# An 80-residue minibinder for a nucleotide modification associated domain

We start with a minibinder that lays its first strand alongside a strand of the target, a nucleotide modification associated domain-containing protein from Oscillospiraceae. Every structure and binding outcome here is a computational prediction, not a measurement.

The target: MVWESKKHVVPRLDYFENQGVMTGSKEFPRVDHMIDEFRYKLETVGESIKGYVWHGPYCYNYCRDNGQIKAEAEFPLTKEGTDEIFHWLEEMYTVMERESRVGN

The starting design: VSEKEIEKILLELLEKYLENPDDFDDFESLIDEYSIENGVYIRGIRVMRYKGIHYLYVKFKGEEFEFIFNKDGEYKLIKL

Predicted starting complex, target first:
Amino acid sequence: MVWESKKHVVPRLDYFENQGVMTGSKEFPRVDHMIDEFRYKLETVGESIKGYVWHGPYCYNYCRDNGQIKAEAEFPLTKEGTDEIFHWLEEMYTVMERESRVGN
Amino acid sequence: VSEKEIEKILLELLEKYLENPDDFDDFESLIDEYSIENGVYIRGIRVMRYKGIHYLYVKFKGEEFEFIFNKDGEYKLIKL
């Protein structure tokens, strides 16, 4: 279990229905977050929610412009879509935590 | 003391951000640039924008703050 719950990780549907946008982060165990950490962005695009994940410490703009976004995904603008985002973030965190062990 | 220090920093960055506030991600870029240039740890751990209001959760000197602002430069800083 990466997070105890979806709360504070993925906003409720109405946030996205009102064109909400957000970024969040999670530290990797025993890794200095100034070297590496899990970062993500969620935003409404048209009638979908787009998600992005990347290795920190830099922000979305820097990583996008340098081709360093690890993965992107698109989800339906529905309550079920927000649950899909949460599971996707858990999957990506698990993958990216393993990658962080290689870097230290 | 740290609250007054981070308030001054965030207000300077907010002024720069409001010159061209179209890109949501620009404020985090400004924080990163400031942190690198000045050798200090300031970290936006979560940023949200909802109905034209920004909610920034930032770590500074081992403390956490919530910085809330709108497009007109009205703001609130809360030590958490």

Binder residues 45, 47 and 49 make backbone hydrogen bonds with target Ser25, Thr23 and Val21. The binder's second helix brings acidic side chains up to target Arg39, Lys41 and Asn61, and binder Tyr41, in a loop, rests against target His33 and Met34. Each step changes the working design, meaning the best binder so far.

## F24W + D25M + R43D

With F24W + D25M + R43D, predicted affinity is much lower. The complex cannot be placed reliably, so we know only what was there before: binder Phe24 against target Val21 and Met22, and salt bridges from binder Asp25 to target Lys41 and binder Arg43 to target Glu37. Losing those charge pairs is a plausible cost, but we cannot separate the changes.

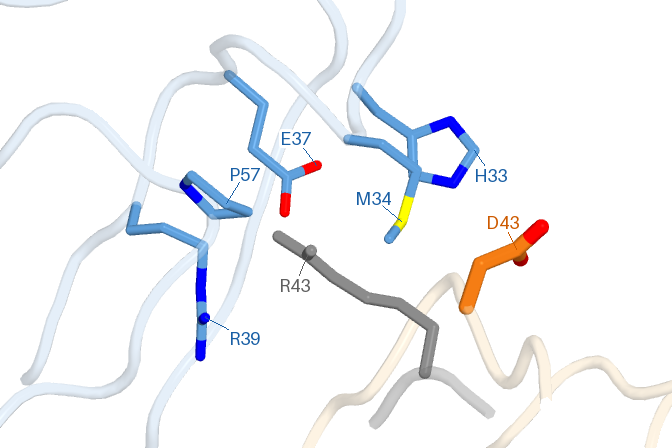
R43D near target His33, Glu37 and Arg39, with the old side chain gray, the new one orange and target residues blue. The close-ups each come from a single predicted structure, whose polar contacts are dashed; the description keeps to bonds found in a majority of the models.

## Y50H

Y50H on its own gives much lower predicted affinity. On the binder's first strand, Tyr50 lies against target Tyr15 and Asn18, whereas histidine only grazes Asn18. The smaller, more polar ring probably covers this helical patch poorly. Contacts also shift at distant positions.

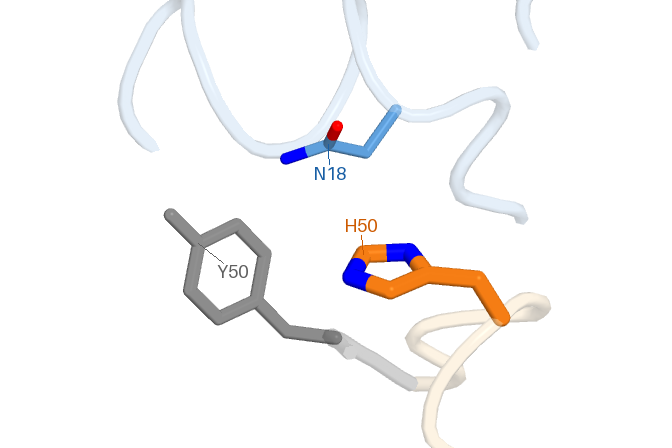
Y50H beside target Asn18, with the old binder overlaid on the new pose.

## D23T

Predicted affinity is lower with D23T. In this binder loop, aspartate and threonine alike only brush target Asn61, so the local contacts explain little. Nearby, binder Asp25 loses its packing against target Lys41, which may point to an indirect effect.

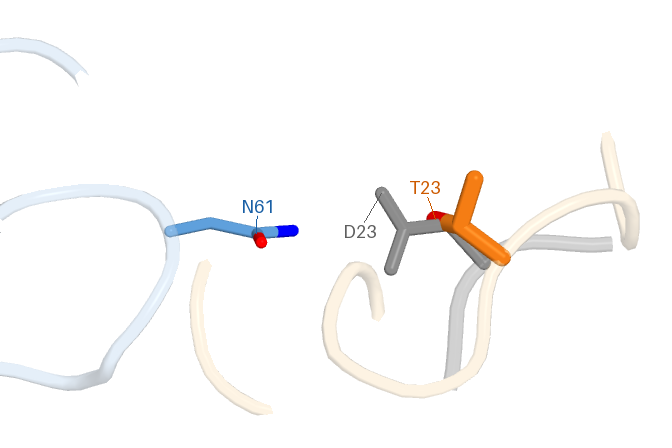
D23T and target Asn61.

## R46N

Next comes R46N, and predicted affinity is far lower. From the first strand, binder Arg46 reaches a backbone hydrogen bond with target His8 and lies along His8 and Met22. Asparagine keeps only a faint contact with Met22, apparently too short for the job. The backbone pairing of binder Ile45 with target Ser25 also goes.

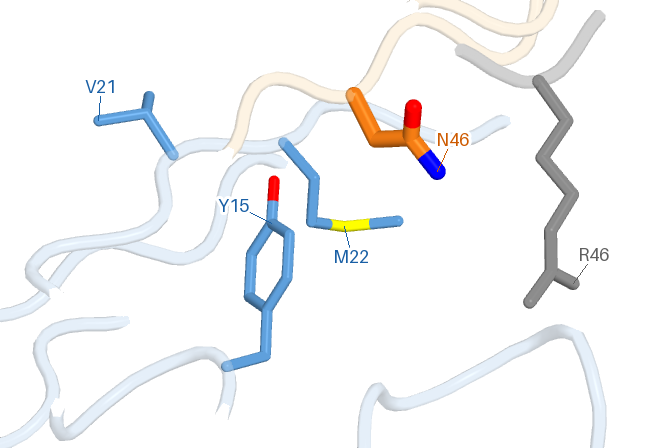
R46N with target Tyr15, Val21 and Met22, the old binder overlaid on the new pose.

## D32R + Y41F + R43G

Together, D32R + Y41F + R43G leave predicted affinity much lower. In the binder's second helix, Asp32 had a hydrogen bond to the backbone of target Cys59. Arginine instead reaches the target's Pro57 backbone and Glu37, but sits near the equally positive Arg39. Binder Phe41 still rests on target His33 and Met34 without tyrosine's hydrogen bond, and glycine gives up position 43's salt bridge. Any of these could contribute.

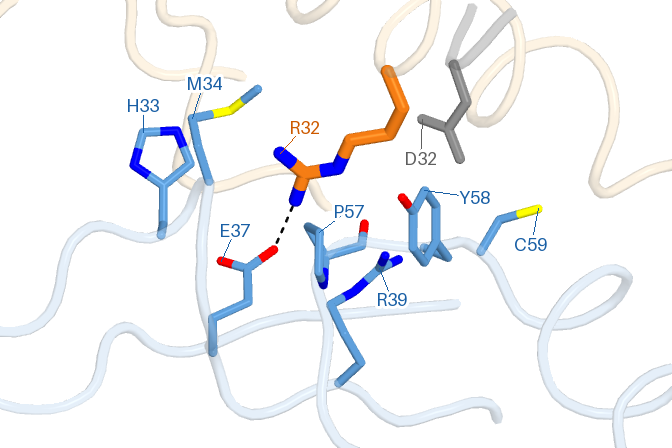
D32R among target Glu37, Arg39, Pro57 and Cys59.

## D25L

For D25L, predicted affinity is far lower. Binder Asp25, in the second helix, nestles against target Lys41, Tyr60 and Asn61 and pairs its charge with the lysine. Leucine is similar in size but uncharged, and scarcely reaches Asn61. Binder Ile45 also loses its hydrogen bonds to target Ser25. We can infer that the charge helps seat the binder.

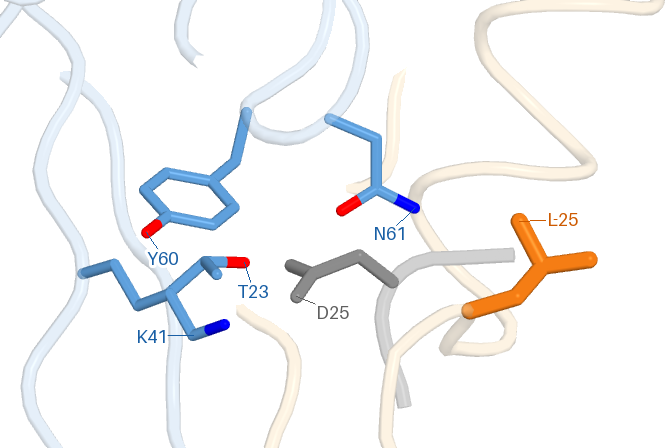
D25L with target Thr23, Lys41, Tyr60 and Asn61.

## M48I + Y50W

The pair M48I + Y50W has much lower predicted affinity. Both original strand residues lean on target Tyr15, with binder Met48 also meeting target Met22. A branched side chain and a larger ring might fit poorly here, but without a dependable pose that remains a guess.

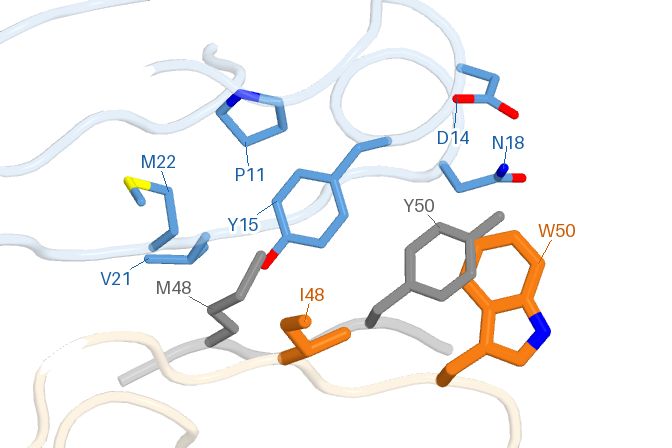
M48I + Y50W near target Pro11, Tyr15, Asn18 and Met22.

## Y41R + V47I

With Y41R + V47I, predicted affinity is higher, and this becomes the working design. Binder residue 41 trades its contacts with target His33 and Met34 for a salt bridge to the target's Asp32. Binder Ile47 keeps valine's backbone bond to target Thr23. Meanwhile, binder Arg43 moves away from target Arg39 and takes over from binder Lys59 in pairing with target Glu27. Better charge matching is a likely reason, though neither change is tested alone.

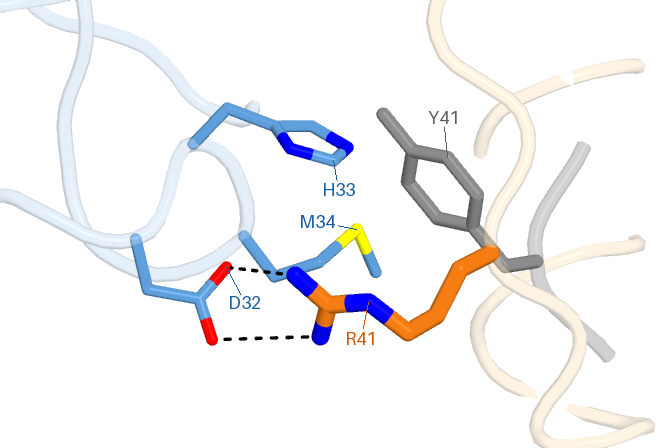
Y41R beside target Asp32, His33 and Met34.

## F24Y + D32E

F24Y + D32E looks conservative, yet predicted affinity is much lower. Binder Phe24 lies on target Val21 and Met22, while tyrosine finds no lasting contact, perhaps because its hydroxyl suits that nonpolar surface badly. Binder Glu32 keeps the bond to target Cys59 and lies against Tyr58, but loses the salt bridge that aspartate makes with target Arg39 in the working design.

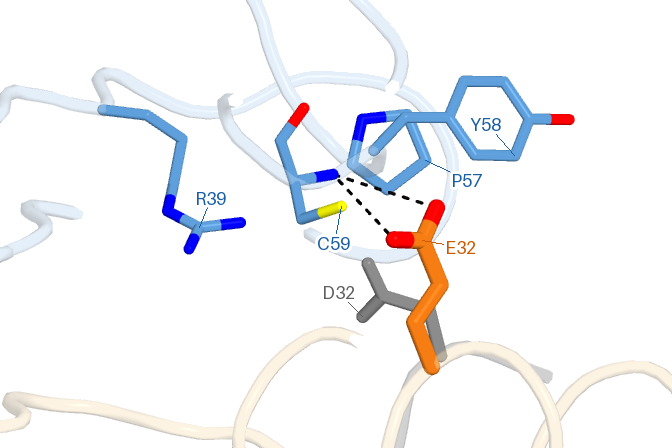
D32E with target Arg39, Pro57, Tyr58 and Cys59.

## I45T

Predicted affinity is higher for I45T, so we carry it forward. Threonine keeps the same backbone hydrogen bonds to target Ser25, and like isoleucine it has the branched shape that suits a strand. The new contacts are elsewhere: binder Asp32 against target Tyr58, and binder Arg43 against target Met34, although Arg43 also returns toward target Arg39. The contacts give no clear cause for the gain.

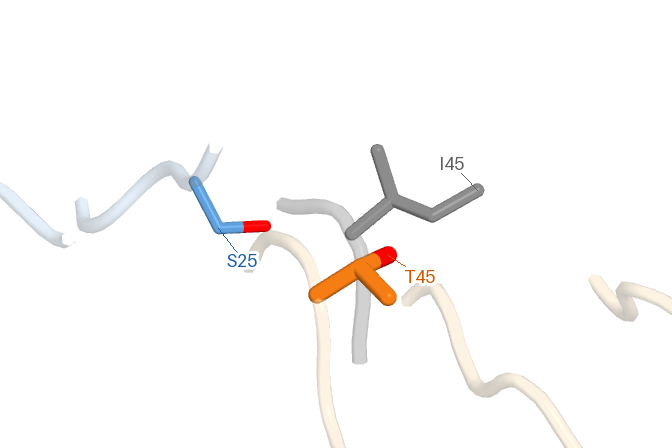
I45T and target Ser25.

## R49L + Y50L + Y57K

Combining R49L + Y50L + Y57K makes predicted affinity far lower. Locally, little explains it. Binder Leu49 keeps the backbone bond to target Tyr15 and pairs with Val21, binder Leu50 meets target Tyr15 and Asn18, and position 57, on the binder's second strand, stays clear of the target. Farther away, binder Asp23 and Arg46 lose hydrogen bonds to target Asn61 and His8, suggesting a broader shift.

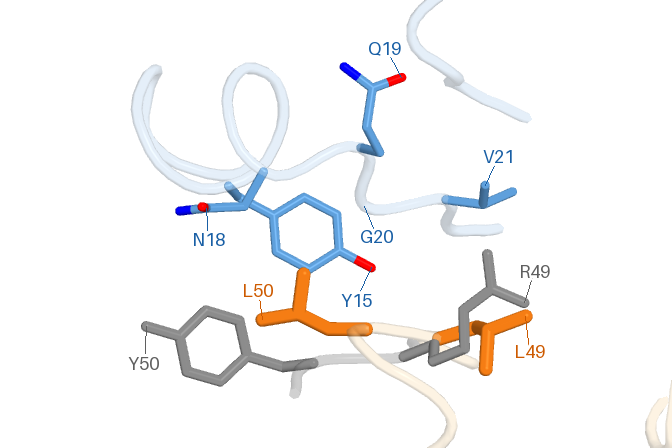
R49L + Y50L near target Tyr15, Asn18 and Val21.

## R43E + Y50M

Much lower predicted affinity follows R43E + Y50M. No trustworthy pose emerges. Binder Arg43 had engaged target Ser25, His33, Met34 and Glu37, and glutamate would put a negative charge beside that acidic residue. Repulsion is a reasonable suspicion, but the binder also loses the ring at position 50 that met target Tyr15.

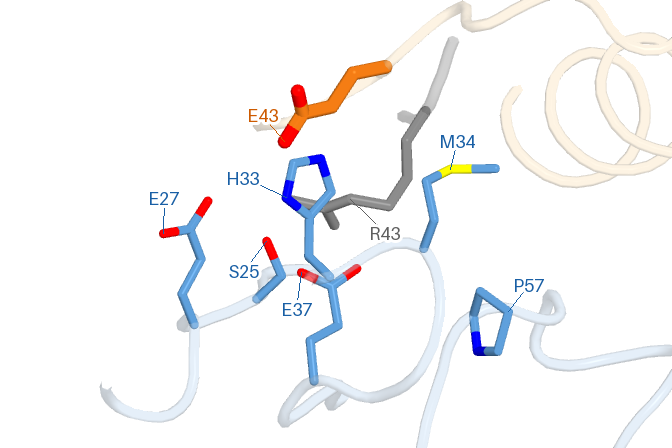
R43E among target Ser25, Glu27, His33, Met34 and Glu37.

## D23P + R43M + R49H

With D23P + R43M + R49H, predicted affinity is far lower. Proline removes the hydrogen bond that binder Asp23 now makes to target Asn61. Binder Met43 still lies against target His33 and Met34 but cannot form a salt bridge with Glu37. Binder His49 only skims target Tyr15 and Val21, losing the backbone bond to Tyr15. Each position gives up a polar contact, so none can be singled out.

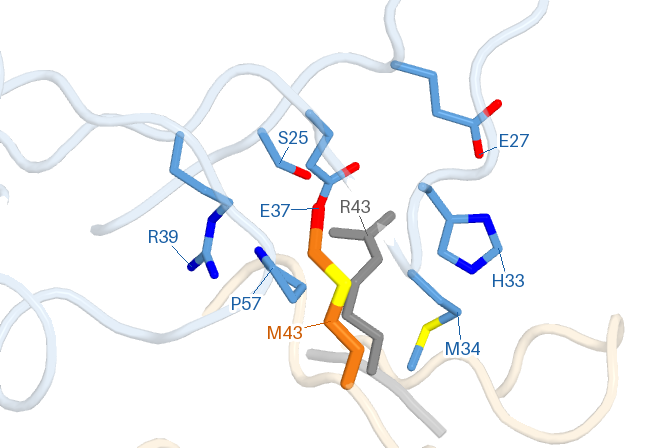
R43M with target His33, Met34, Glu37 and Pro57.

## T45I + I47A + Y50F

For T45I + I47A + Y50F, predicted affinity is higher, giving a new working design. Isoleucine returns to binder position 45 with the bonds to target Ser25 intact. Binder Ala47 gives up packing against target Thr23 but adds a hydrogen bond to it through its backbone; a small side chain may let the strands settle together. Binder Phe50 covers target Asn18 as well as Tyr15, so a hydroxyl seems dispensable there. The gain belongs to the combination, and does not show that isoleucine beats threonine.

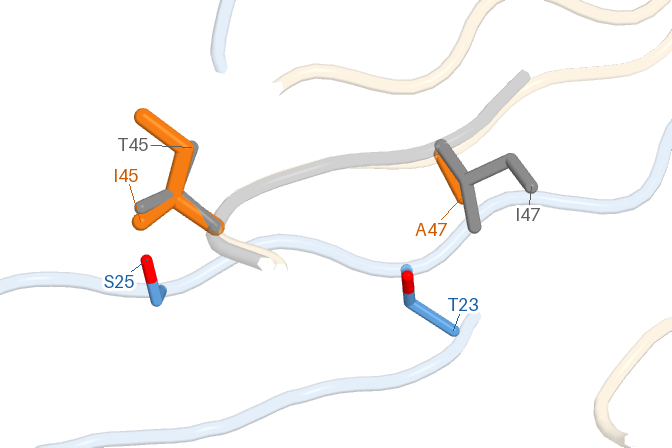
I47A + T45I alongside target Thr23 and Ser25.

## D25F

On its own, D25F gives much lower predicted affinity. The binder's new ring finds plenty to touch, namely target Val21, Met22, Thr23 and Lys41. But it leaves Tyr60 and Asn61, the salt bridge disappears, and binder Phe24 loses target Met22. As with leucine, nonpolar bulk seems a poor substitute for the charge.

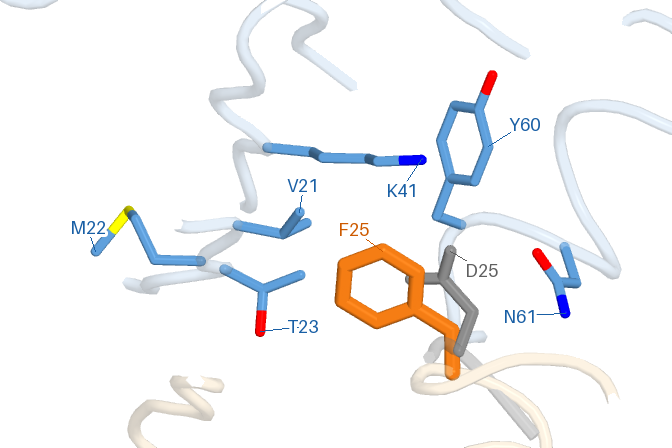
D25F among target Val21, Met22, Thr23, Lys41, Tyr60 and Asn61.

## I45N + M48F + K59H

Predicted affinity is lower with I45N + M48F + K59H. Binder Asn45 preserves the backbone bonds to target Ser25. Binder Phe48 keeps target Tyr15 but exchanges Pro11 for Met22. On the second strand, binder His59 hardly reaches target Glu27 and His33, which lysine engaged. Both binder positions 59 and 43 lose their salt bridges to Glu27, a possible reason, though the changes are not separated.

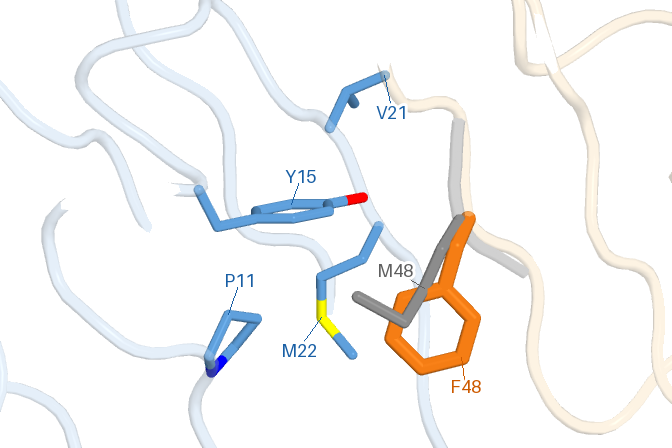
M48F with target Pro11, Tyr15, Val21 and Met22.

## The resulting design

The best design is the one from the T45I + I47A + Y50F step. It differs from the start by Y41R + V47A + Y50F, with much higher predicted affinity and a confidently modelled interface.

Its sequence: VSEKEIEKILLELLEKYLENPDDFDDFESLIDEYSIENGVRIRGIRAMRFKGIHYLYVKFKGEEFEFIFNKDGEYKLIKL

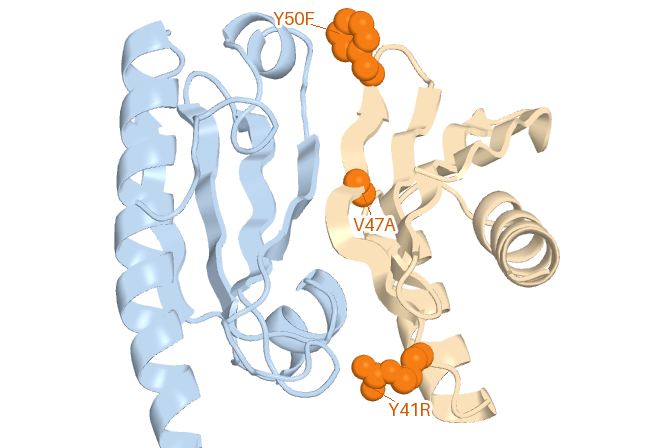
The whole complex, target pale blue and binder pale orange, with side chains that differ from the start as orange spheres.

## What this target wants

The predictions favor a binder strand whose backbone bonds to target Thr23 and Ser25. Isoleucine or threonine serves at binder position 45, and alanine is enough at 47. Position 46 favors a long arginine reaching target His8. Around target Tyr15, they favor Met48, Arg49 and a phenylalanine or tyrosine at 50, with binder Phe24 covering target Val21 and Met22.

On either side, they favor matched charges. Binder Asp25 and Glu28 face target Lys41 and Arg39, binder Asp23 and Asp26 bond to target Asn61, and binder Asp32 holds the target's Cys59 backbone. Binder Arg41, Arg43 and Lys59 meet the acidic patch of target Glu27, Asp32 and Glu37.

The clearest things to avoid, each tested alone, are a hydrophobic residue at binder position 25, asparagine at 46, histidine at 50 and, less severely, threonine at 23. Every design that replaces Arg43 also has much lower predicted affinity, though always with other changes present, so the predictions favor keeping it.